The target was 6-carboxy-5,6,7,8-tetrahydropterin synthase from Pedobacter. The site combined helices and loops bearing aromatic and charged side chains with the exposed edge of a β-strand.

Target sequence: MQIYITRSVRFNAAKRIYREDWTPDQNLKVFGQAANANYHGHNFNLWVTFSKKPTPANEDLPFPKALDNVLENEIIAKIDHKNLSLNVDFIKGKLATTDQLCIAIFNLLRPIVNAHENFGLYSVKLQEAEGYLVTYLGV

Starting minibinder, 67 residues: GNYPFSTVSPEKLEIYKEAAKNMSDEELLDFAFAVAEQVHYEENGKGDFEFPSPEEMLEDFKEFLKQ

Modelled complex:
């Protein structure tokens, strides 16, 4: 039997879709309004789902306590109120799409979670606006 | 995959082809996600995405650019 537990946070971050190695005109031609989007804050909802691996020989630990600090330490501390293109190391050098941010968060968290013998990272869901929800399963 | 590159206009396709010239596979994947997000906002703006794997996304985008 596998147990799934979901934790969620909300954060705000500035973003646009813009290549720094292109001119403003090239960015506008290719990305349109997304390249002209100001570095205004975007509100994000984030859901992280953990799995407890079935290990009958191991003592059951409460999921929440062992993993509660992961979102605060890795997501809130690093992303909240930051500029995704300028201030967030693990997405730096990539286009700041919701898709890429979702993948980047998963890849950031996976080794941290997997360092705990009985736990795995199942999924990351990231929502920028109503009706734009990305789910990444790590595959 | 089922990602909606097929709704991109011929004019936009030519713009993307020129922009993608000389991109590495890593850059192409990054660009593919940006185009997919832009198409989503222009067309529907609703519902969950179920993304293909990054490998499948890259393959789908490369096929799209060959048109």

The binder's first helix lay against target Trp22, Lys29 and Val30, its second helix ran past target Phe31 and Lys94 to Gln100, and a short strand paired with target Gly131 and Leu133. All structures and outcomes here were computed, and experiments might show something different. Each variant was made from the current lead, initially the starting design, and every edit refers to the binder.

Asn2→Lys + Ala34→Gln + Asp48→Glu was predicted to bind far more weakly. Binder Ala34, on the second helix, had rested on target Phe31, and strand residue Asp48 on target Leu133, while Asn2 had no regular partner. The variant could not be placed reliably, so no single edit could be blamed.

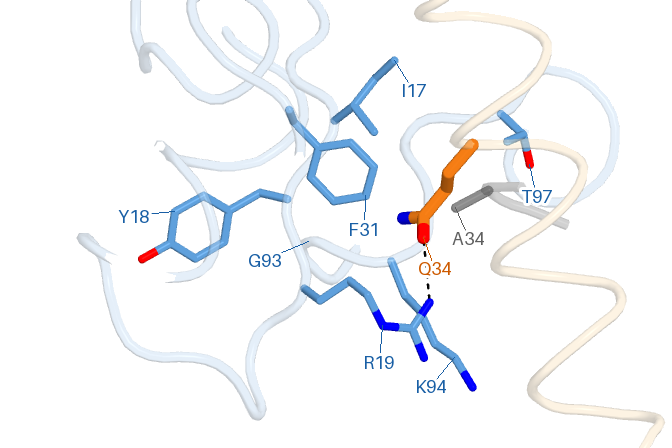
Ala34→Gln near target Ile17, Arg19 and Phe31, with the old side chain gray, the new one orange and target residues blue. These views use one predicted model apiece and draw its polar contacts as dashes; the text goes by what most predictions agree on, which may be fewer bonds.

With Tyr16→Leu + Glu37→Tyr + His40→Ile, the modelled interface deteriorated sharply. Binder Tyr16 had touched target Val30, and binder His40 target Tyr132. Glu37, on the second helix, had formed a salt bridge with target Lys15 and a hydrogen bond to the target Thr98 backbone. Losing that carboxylate was one plausible cause, although the new binding arrangement was uncertain.

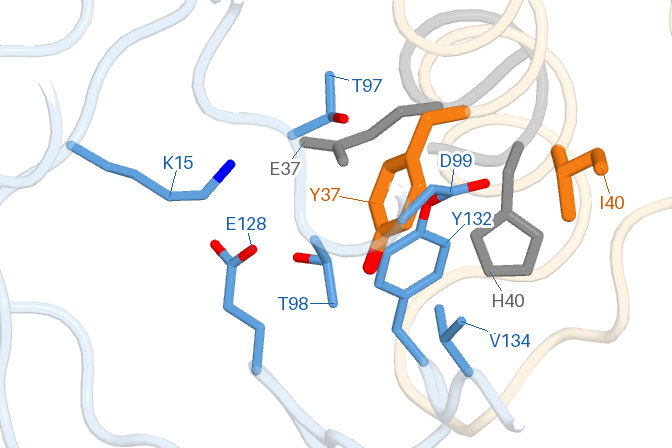
Glu37→Tyr + His40→Ile laid onto the earlier pose, near target Lys15, Thr98 and Tyr132.

Glu27→Tyr + Glu37→Leu + Asp48→Val was expected to be a much weaker binder. Uncharged side chains replaced acidic ones, ruling out the salt bridges from binder Glu27 to target Arg19 and from binder Glu37 to target Lys15. No trustworthy complex emerged to show any replacement contacts.

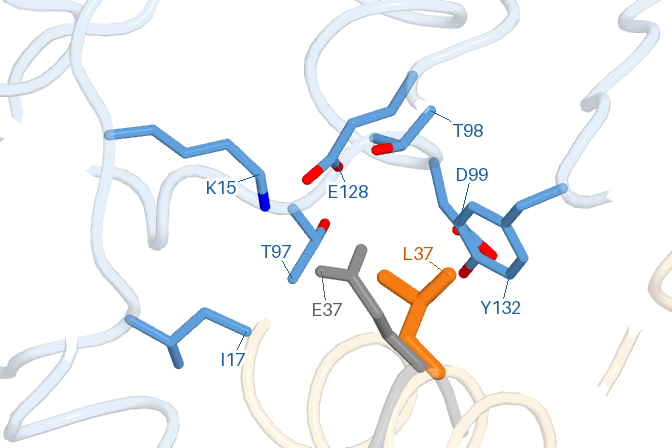
Glu37→Leu laid onto the earlier pose, near target Lys15, Thr97 and Thr98.

Ala34→Ile alone was predicted to be very harmful. Alanine had offered only a methyl group to target Phe31, and with isoleucine the binder found no convincing position. A rigid, β-branched side chain probably kept the helix from seating.

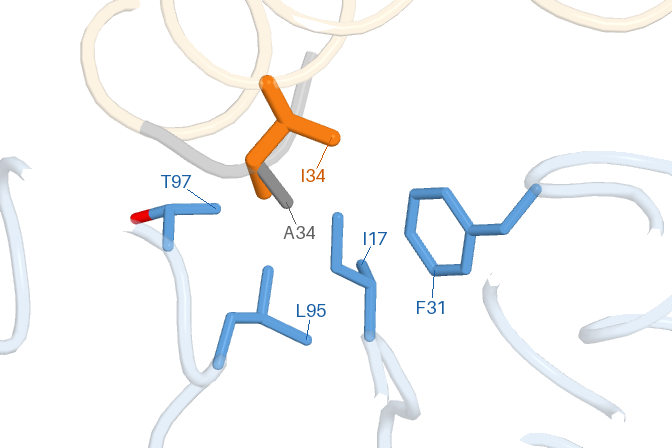
Ala34→Ile among target Ile17, Phe31, Leu95 and Thr97.

Gly45→Trp + Phe49→Tyr was predicted to bind more tightly and became the current lead. In the binder's loop, Trp45 leaned on target Tyr132, which glycine had only grazed. Binder Tyr49 gave up phenylalanine's contact with that ring, but its backbone now bonded to target Thr135 as well as Leu133. Binder Gly47 gained a backbone bond to target Leu133, and Asp48 a salt bridge to target Lys125. Fuller strand pairing may have explained the gain, though neither edit was isolated.

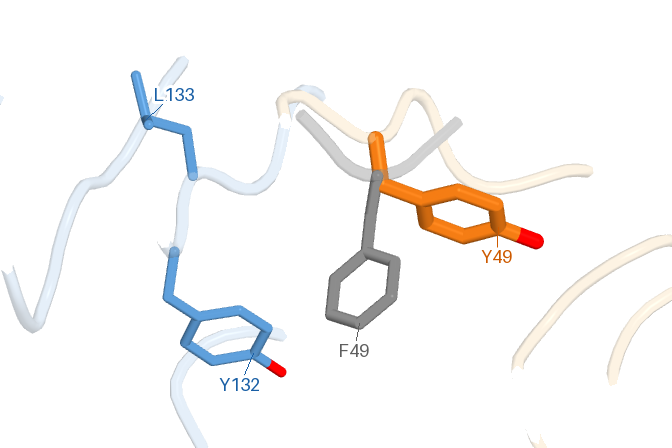
Phe49→Tyr beside target Tyr132 and Leu133.

The modelled interface deteriorated with Ala19→Val + Phe33→His + Trp45→Phe. Binder Val19 kept alanine's contacts with target Trp22 and Val30. On the second helix, His33 hydrogen-bonded to target Asp99 but lost phenylalanine's packing against target Thr97 and Ile103, while Phe45 fell short of target Tyr132. The new polar bond apparently did not repay the lost packing.

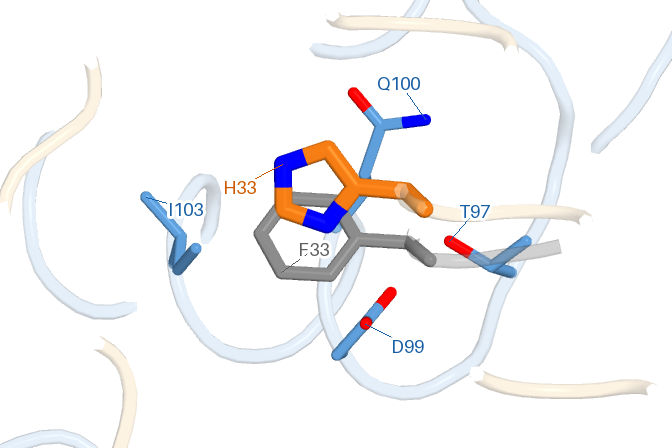
Phe33→His near target Thr97, Asp99, Gln100 and Ile103.

Lys46→Leu was predicted to be harmless but no better, and was not kept. This loop position went from resting on target Gly131 to merely brushing it. Binder Gly47's bond to target Leu133 and Asp48's salt bridge to target Lys125 also disappeared, suggesting that neither was essential.

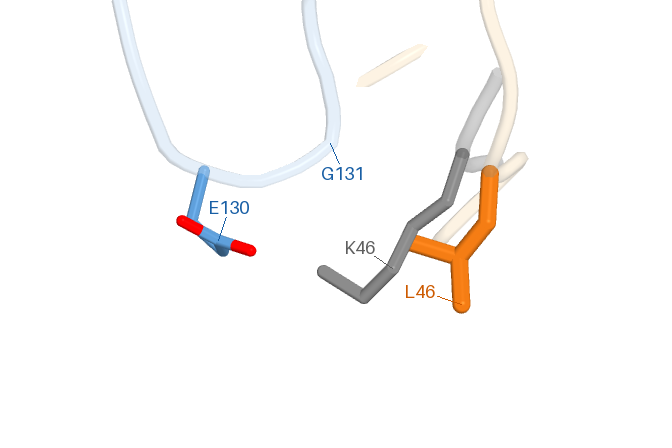
Lys46→Leu beside target Glu130 and Gly131.

Ala34→Lys was expected to give a weaker binder. Lysine reached beyond target Phe31 to Ile17, Arg19, Leu95 and the Tyr18 backbone. One helical turn away, however, binder Asp30 lost its hold on target Lys94 and Leu95. The flexible chain seemed to find room only at its neighbor's expense.

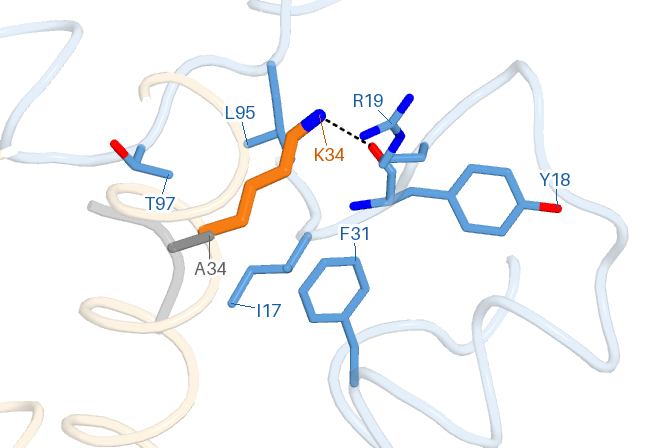
Ala34→Lys among target Ile17, Tyr18, Arg19, Phe31 and Leu95.

Ala19→Leu + Asp48→Glu left predicted binding about the same, and the current lead stood. Binder Glu48 preserved the salt bridge to target Lys125. On the first helix, Leu19 kept target Trp22 but traded Val30 for Gln26, and binder Gln38 lost its bonds to the target backbone, all without evident net cost.

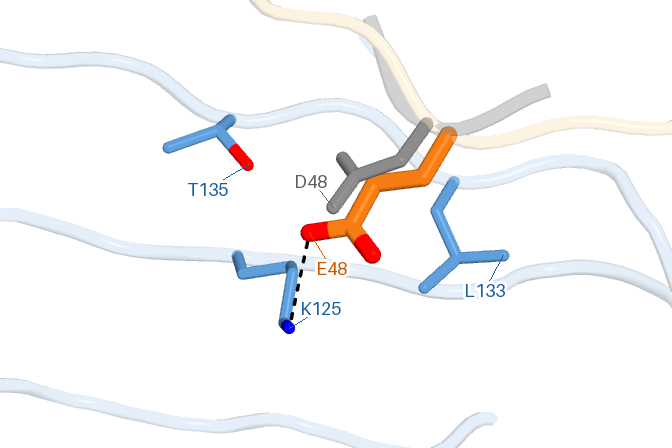
Asp48→Glu near target Lys125, Leu133 and Thr135.

Glu37→Trp was predicted to bind more weakly. The indole spread over target Lys15, Ile17, Ala34 and Tyr132 and hydrogen-bonded to target Glu128, but the salt bridge to target Lys15 and the bonds to target Thr98 were gone. Those polar links appeared to be worth more than added bulk, even with target Asp99 and Glu128 close enough to repel the glutamate.

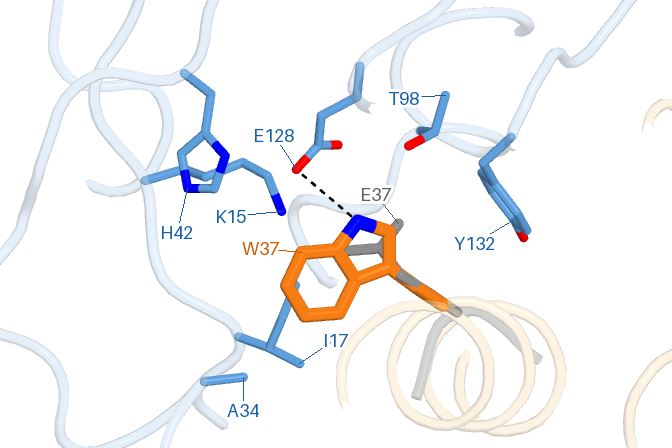
Glu37→Trp among target Lys15, Ile17, Thr98, Glu128 and Tyr132.

Phe51→Ile improved the modelled interface and was carried forward. Just past the binder's strand, phenylalanine had touched target Asp99 and Val134. Isoleucine retained these and the backbone bond to target Thr135, while also nestling against target Cys102, Ile103 and Tyr136. Its compact, branched shape probably fitted this largely nonpolar patch better than a flat ring.

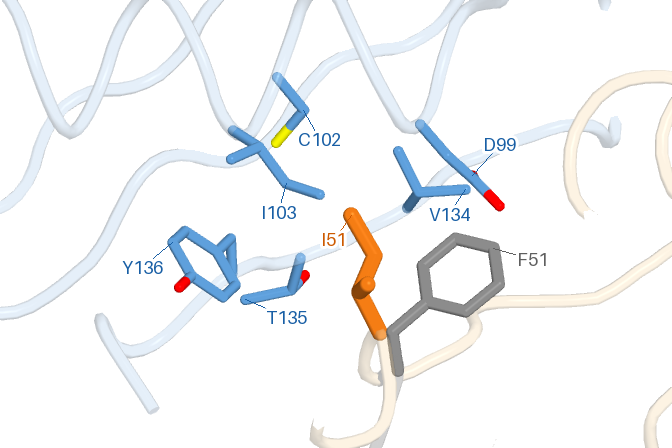
Phe51→Ile among target Cys102, Ile103, Val134 and Tyr136.

Glu27→Arg was predicted to bind about as tightly as the current lead and was set aside. Reversing the charge near the start of the second helix exchanged a salt bridge with target Arg19 for one with target Asp21. Either charge faced both attraction and repulsion, which may have explained the tie.

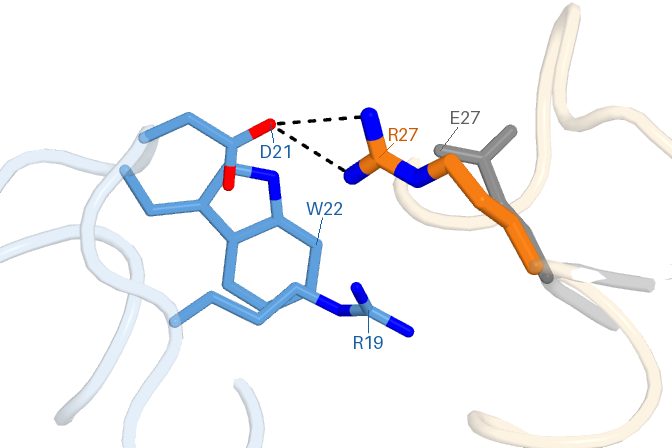
Glu27→Arg near target Arg19, Asp21 and Trp22.

Ser9→Asp + Gln38→Arg + Asp48→Glu was expected to be a stronger binder and became the current lead. On the second helix, Arg38 kept glutamine's bond to the target Phe31 backbone, lost that to target Val30 and reached target Ala34. Binder Glu48 held the salt bridge to target Lys125 but dropped a bond to target Thr135, and position 9 stayed out of steady contact. These small exchanges did not single out a cause.

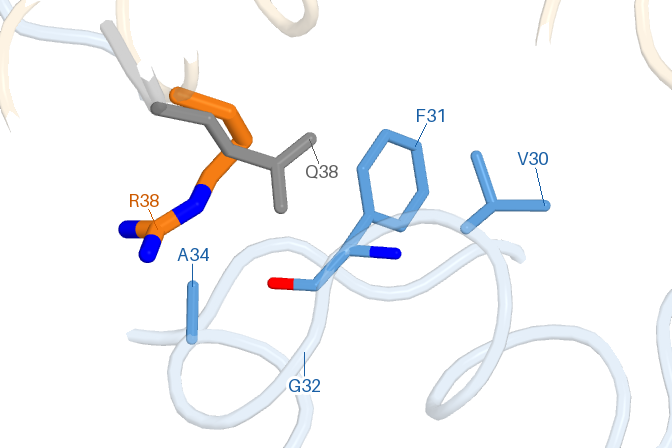
Gln38→Arg beside target Val30, Phe31, Gly32 and Ala34.

Arg38→Gln + His40→Leu + Pro54→Ala was predicted to be neutral and was not adopted. Glutamine recovered the bond to target Val30, leucine took over histidine's packing against target Tyr132, and third-helix position 54 lost only a glancing contact with target Val139. Arginine thus looked dispensable, unless the accompanying edits offset its removal.

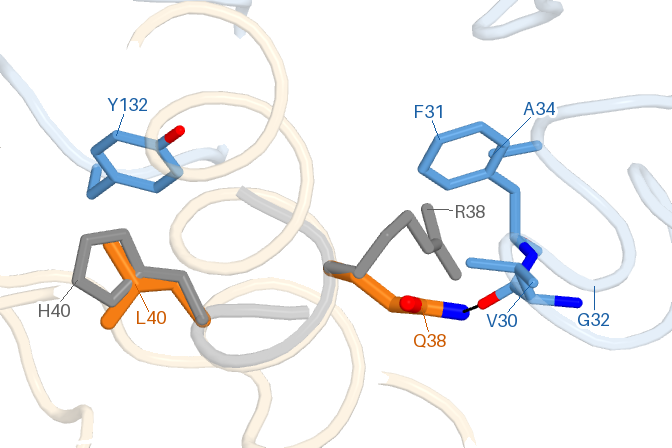
Arg38→Gln + His40→Leu near target Val30, Phe31, Ala34 and Tyr132.

The pair Glu37→Arg + Ile51→Phe was predicted to be harmful. Arginine formed a salt bridge with target Glu128 and hydrogen bonds with target His40 and His42, but lost the bond to target Thr98 and put positive charge beside target Lys15. Phenylalanine no longer reached target Cys102. Because that edit undid an earlier gain, arginine's own effect remained unclear.

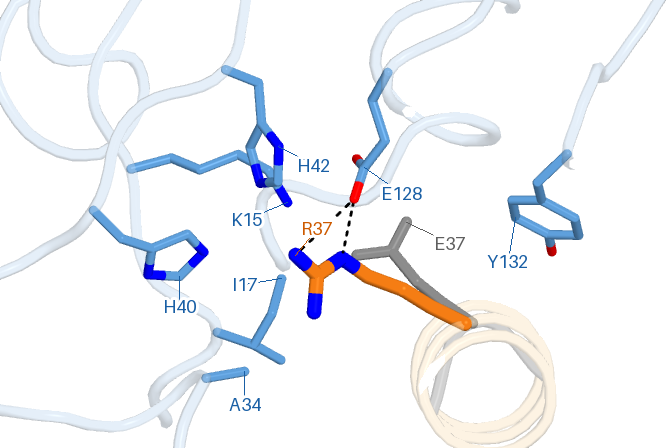
Glu37→Arg among target Lys15, His40, His42 and Glu128.

With Ile15→Val + Ser24→Pro, the modelled interface neither improved nor deteriorated, so the current lead stayed. The shorter valine on the first helix still met target Lys29 and Val30, and binder loop position 24 had no lasting contact before or after.

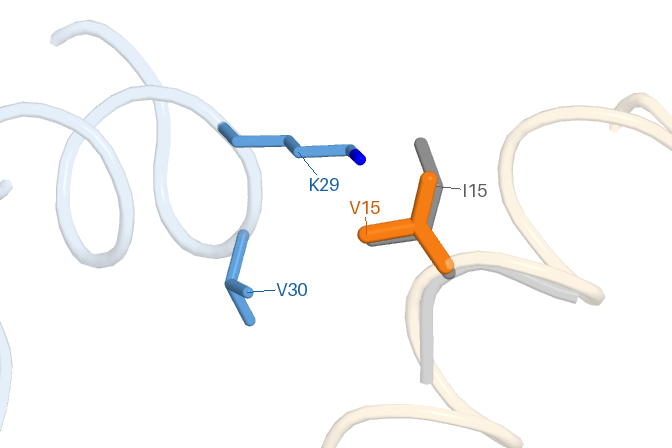
Ile15→Val beside target Lys29 and Val30.

A weaker binder was expected from Ile51→Trp. Tryptophan hydrogen-bonded to target Asp99 and kept the backbone pairing, but lost target Cys102, Ile103 and Val134. As with phenylalanine, a broad ring seemed unable to settle where isoleucine did.

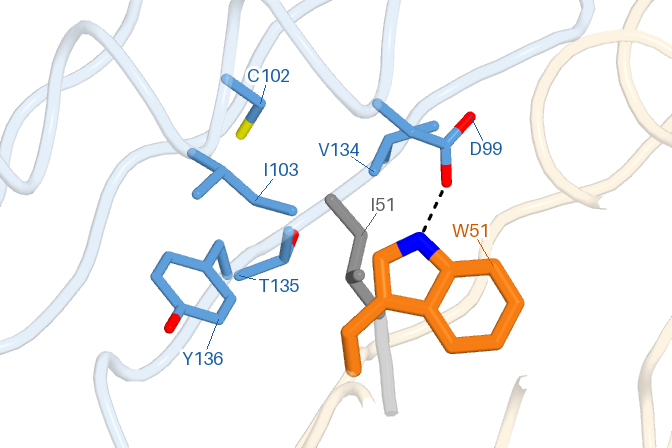
Ile51→Trp among target Asp99, Cys102, Ile103, Val134 and Tyr136.

Phe31→Ala + Phe33→Ile + Glu50→Val was predicted to be harmless overall, though it was not retained. Binder Phe31 had covered target Trp22, Val30 and Phe31, and alanine surrendered nearly all of this. Binder Ile33 exchanged target Ile103 for Thr97, and strand position 50 still touched target Leu137. New contacts between binder Glu27 and target Trp22 may have compensated, but the tie was not well explained.

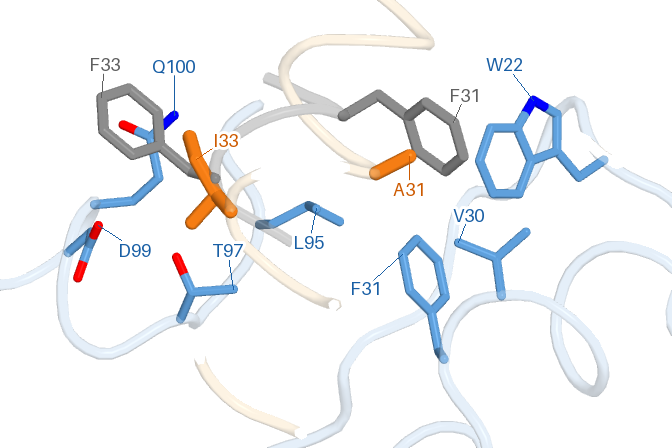
Phe31→Ala + Phe33→Ile near target Trp22, Val30, Phe31, Thr97 and Gln100.

Phe31→Val + Arg38→Tyr + Glu50→Met was predicted to bind far more weakly. Valine lost the aromatic packing and only skimmed target Arg19 and Leu95. Tyrosine lay against target Phe31 and Gly32 without arginine's hydrogen bond to the backbone, while methionine touched target Thr135 as well as Leu137. Since edits at binder positions 31 and 50 had been tolerated, Tyr38 was a plausible culprit, though it was never isolated.

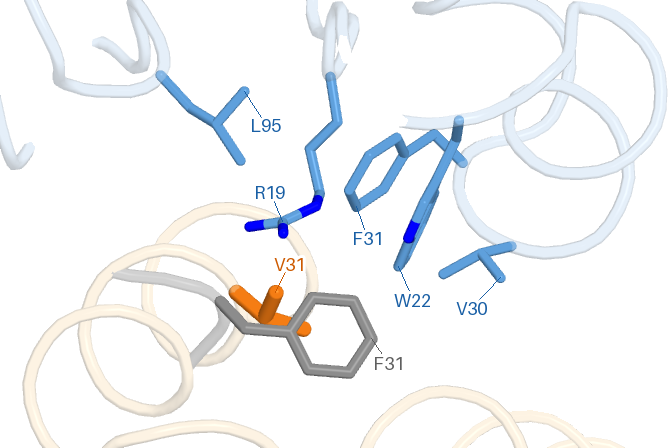
Phe31→Val near target Arg19, Trp22, Val30, Phe31 and Leu95.

The best design overall carried Ser9→Asp + Gln38→Arg + Gly45→Trp + Asp48→Glu + Phe49→Tyr + Phe51→Ile. It was predicted to bind far more tightly than the start, with a confidently modelled interface.

Final sequence: GNYPFSTVDPEKLEIYKEAAKNMSDEELLDFAFAVAERVHYEENWKGEYEIPSPEEMLEDFKEFLKQ

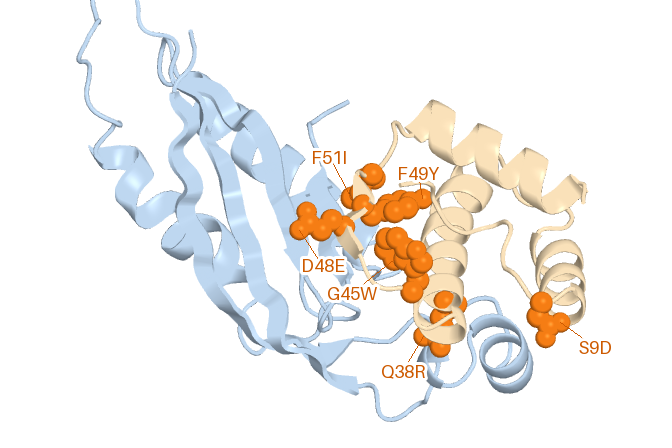
The final complex, with the target pale blue, the binder pale orange and side chains that differ from the start as orange spheres.

The predictions favored a binder that seated its second helix closely and paired its strand with target Gly131, Leu133 and Thr135. On the helix, they preferred a tiny alanine at position 34 against target Phe31, and glutamate at 37 to link target Lys15 with the Thr98 backbone. Glutamine or arginine at binder position 38 could each bond to the target backbone, as Asp30 did at target Leu95. Along the strand, either acid at binder position 48 met target Lys125, and Trp45 with Tyr49 helped as a pair, although Trp45 had no steady contact in the final complex. The clearest single gain was isoleucine at binder position 51, against target Cys102, Ile103, Val134 and Tyr136.

Binder positions 15, 24, 27 and 46 accepted changes with little predicted effect. The predictions disfavored larger side chains at 34 and aromatic rings at 51, and every variant lacking Glu37 fared worse. At this site, added contacts tended not to pay when they displaced a well-placed polar bond or a snug nonpolar fit.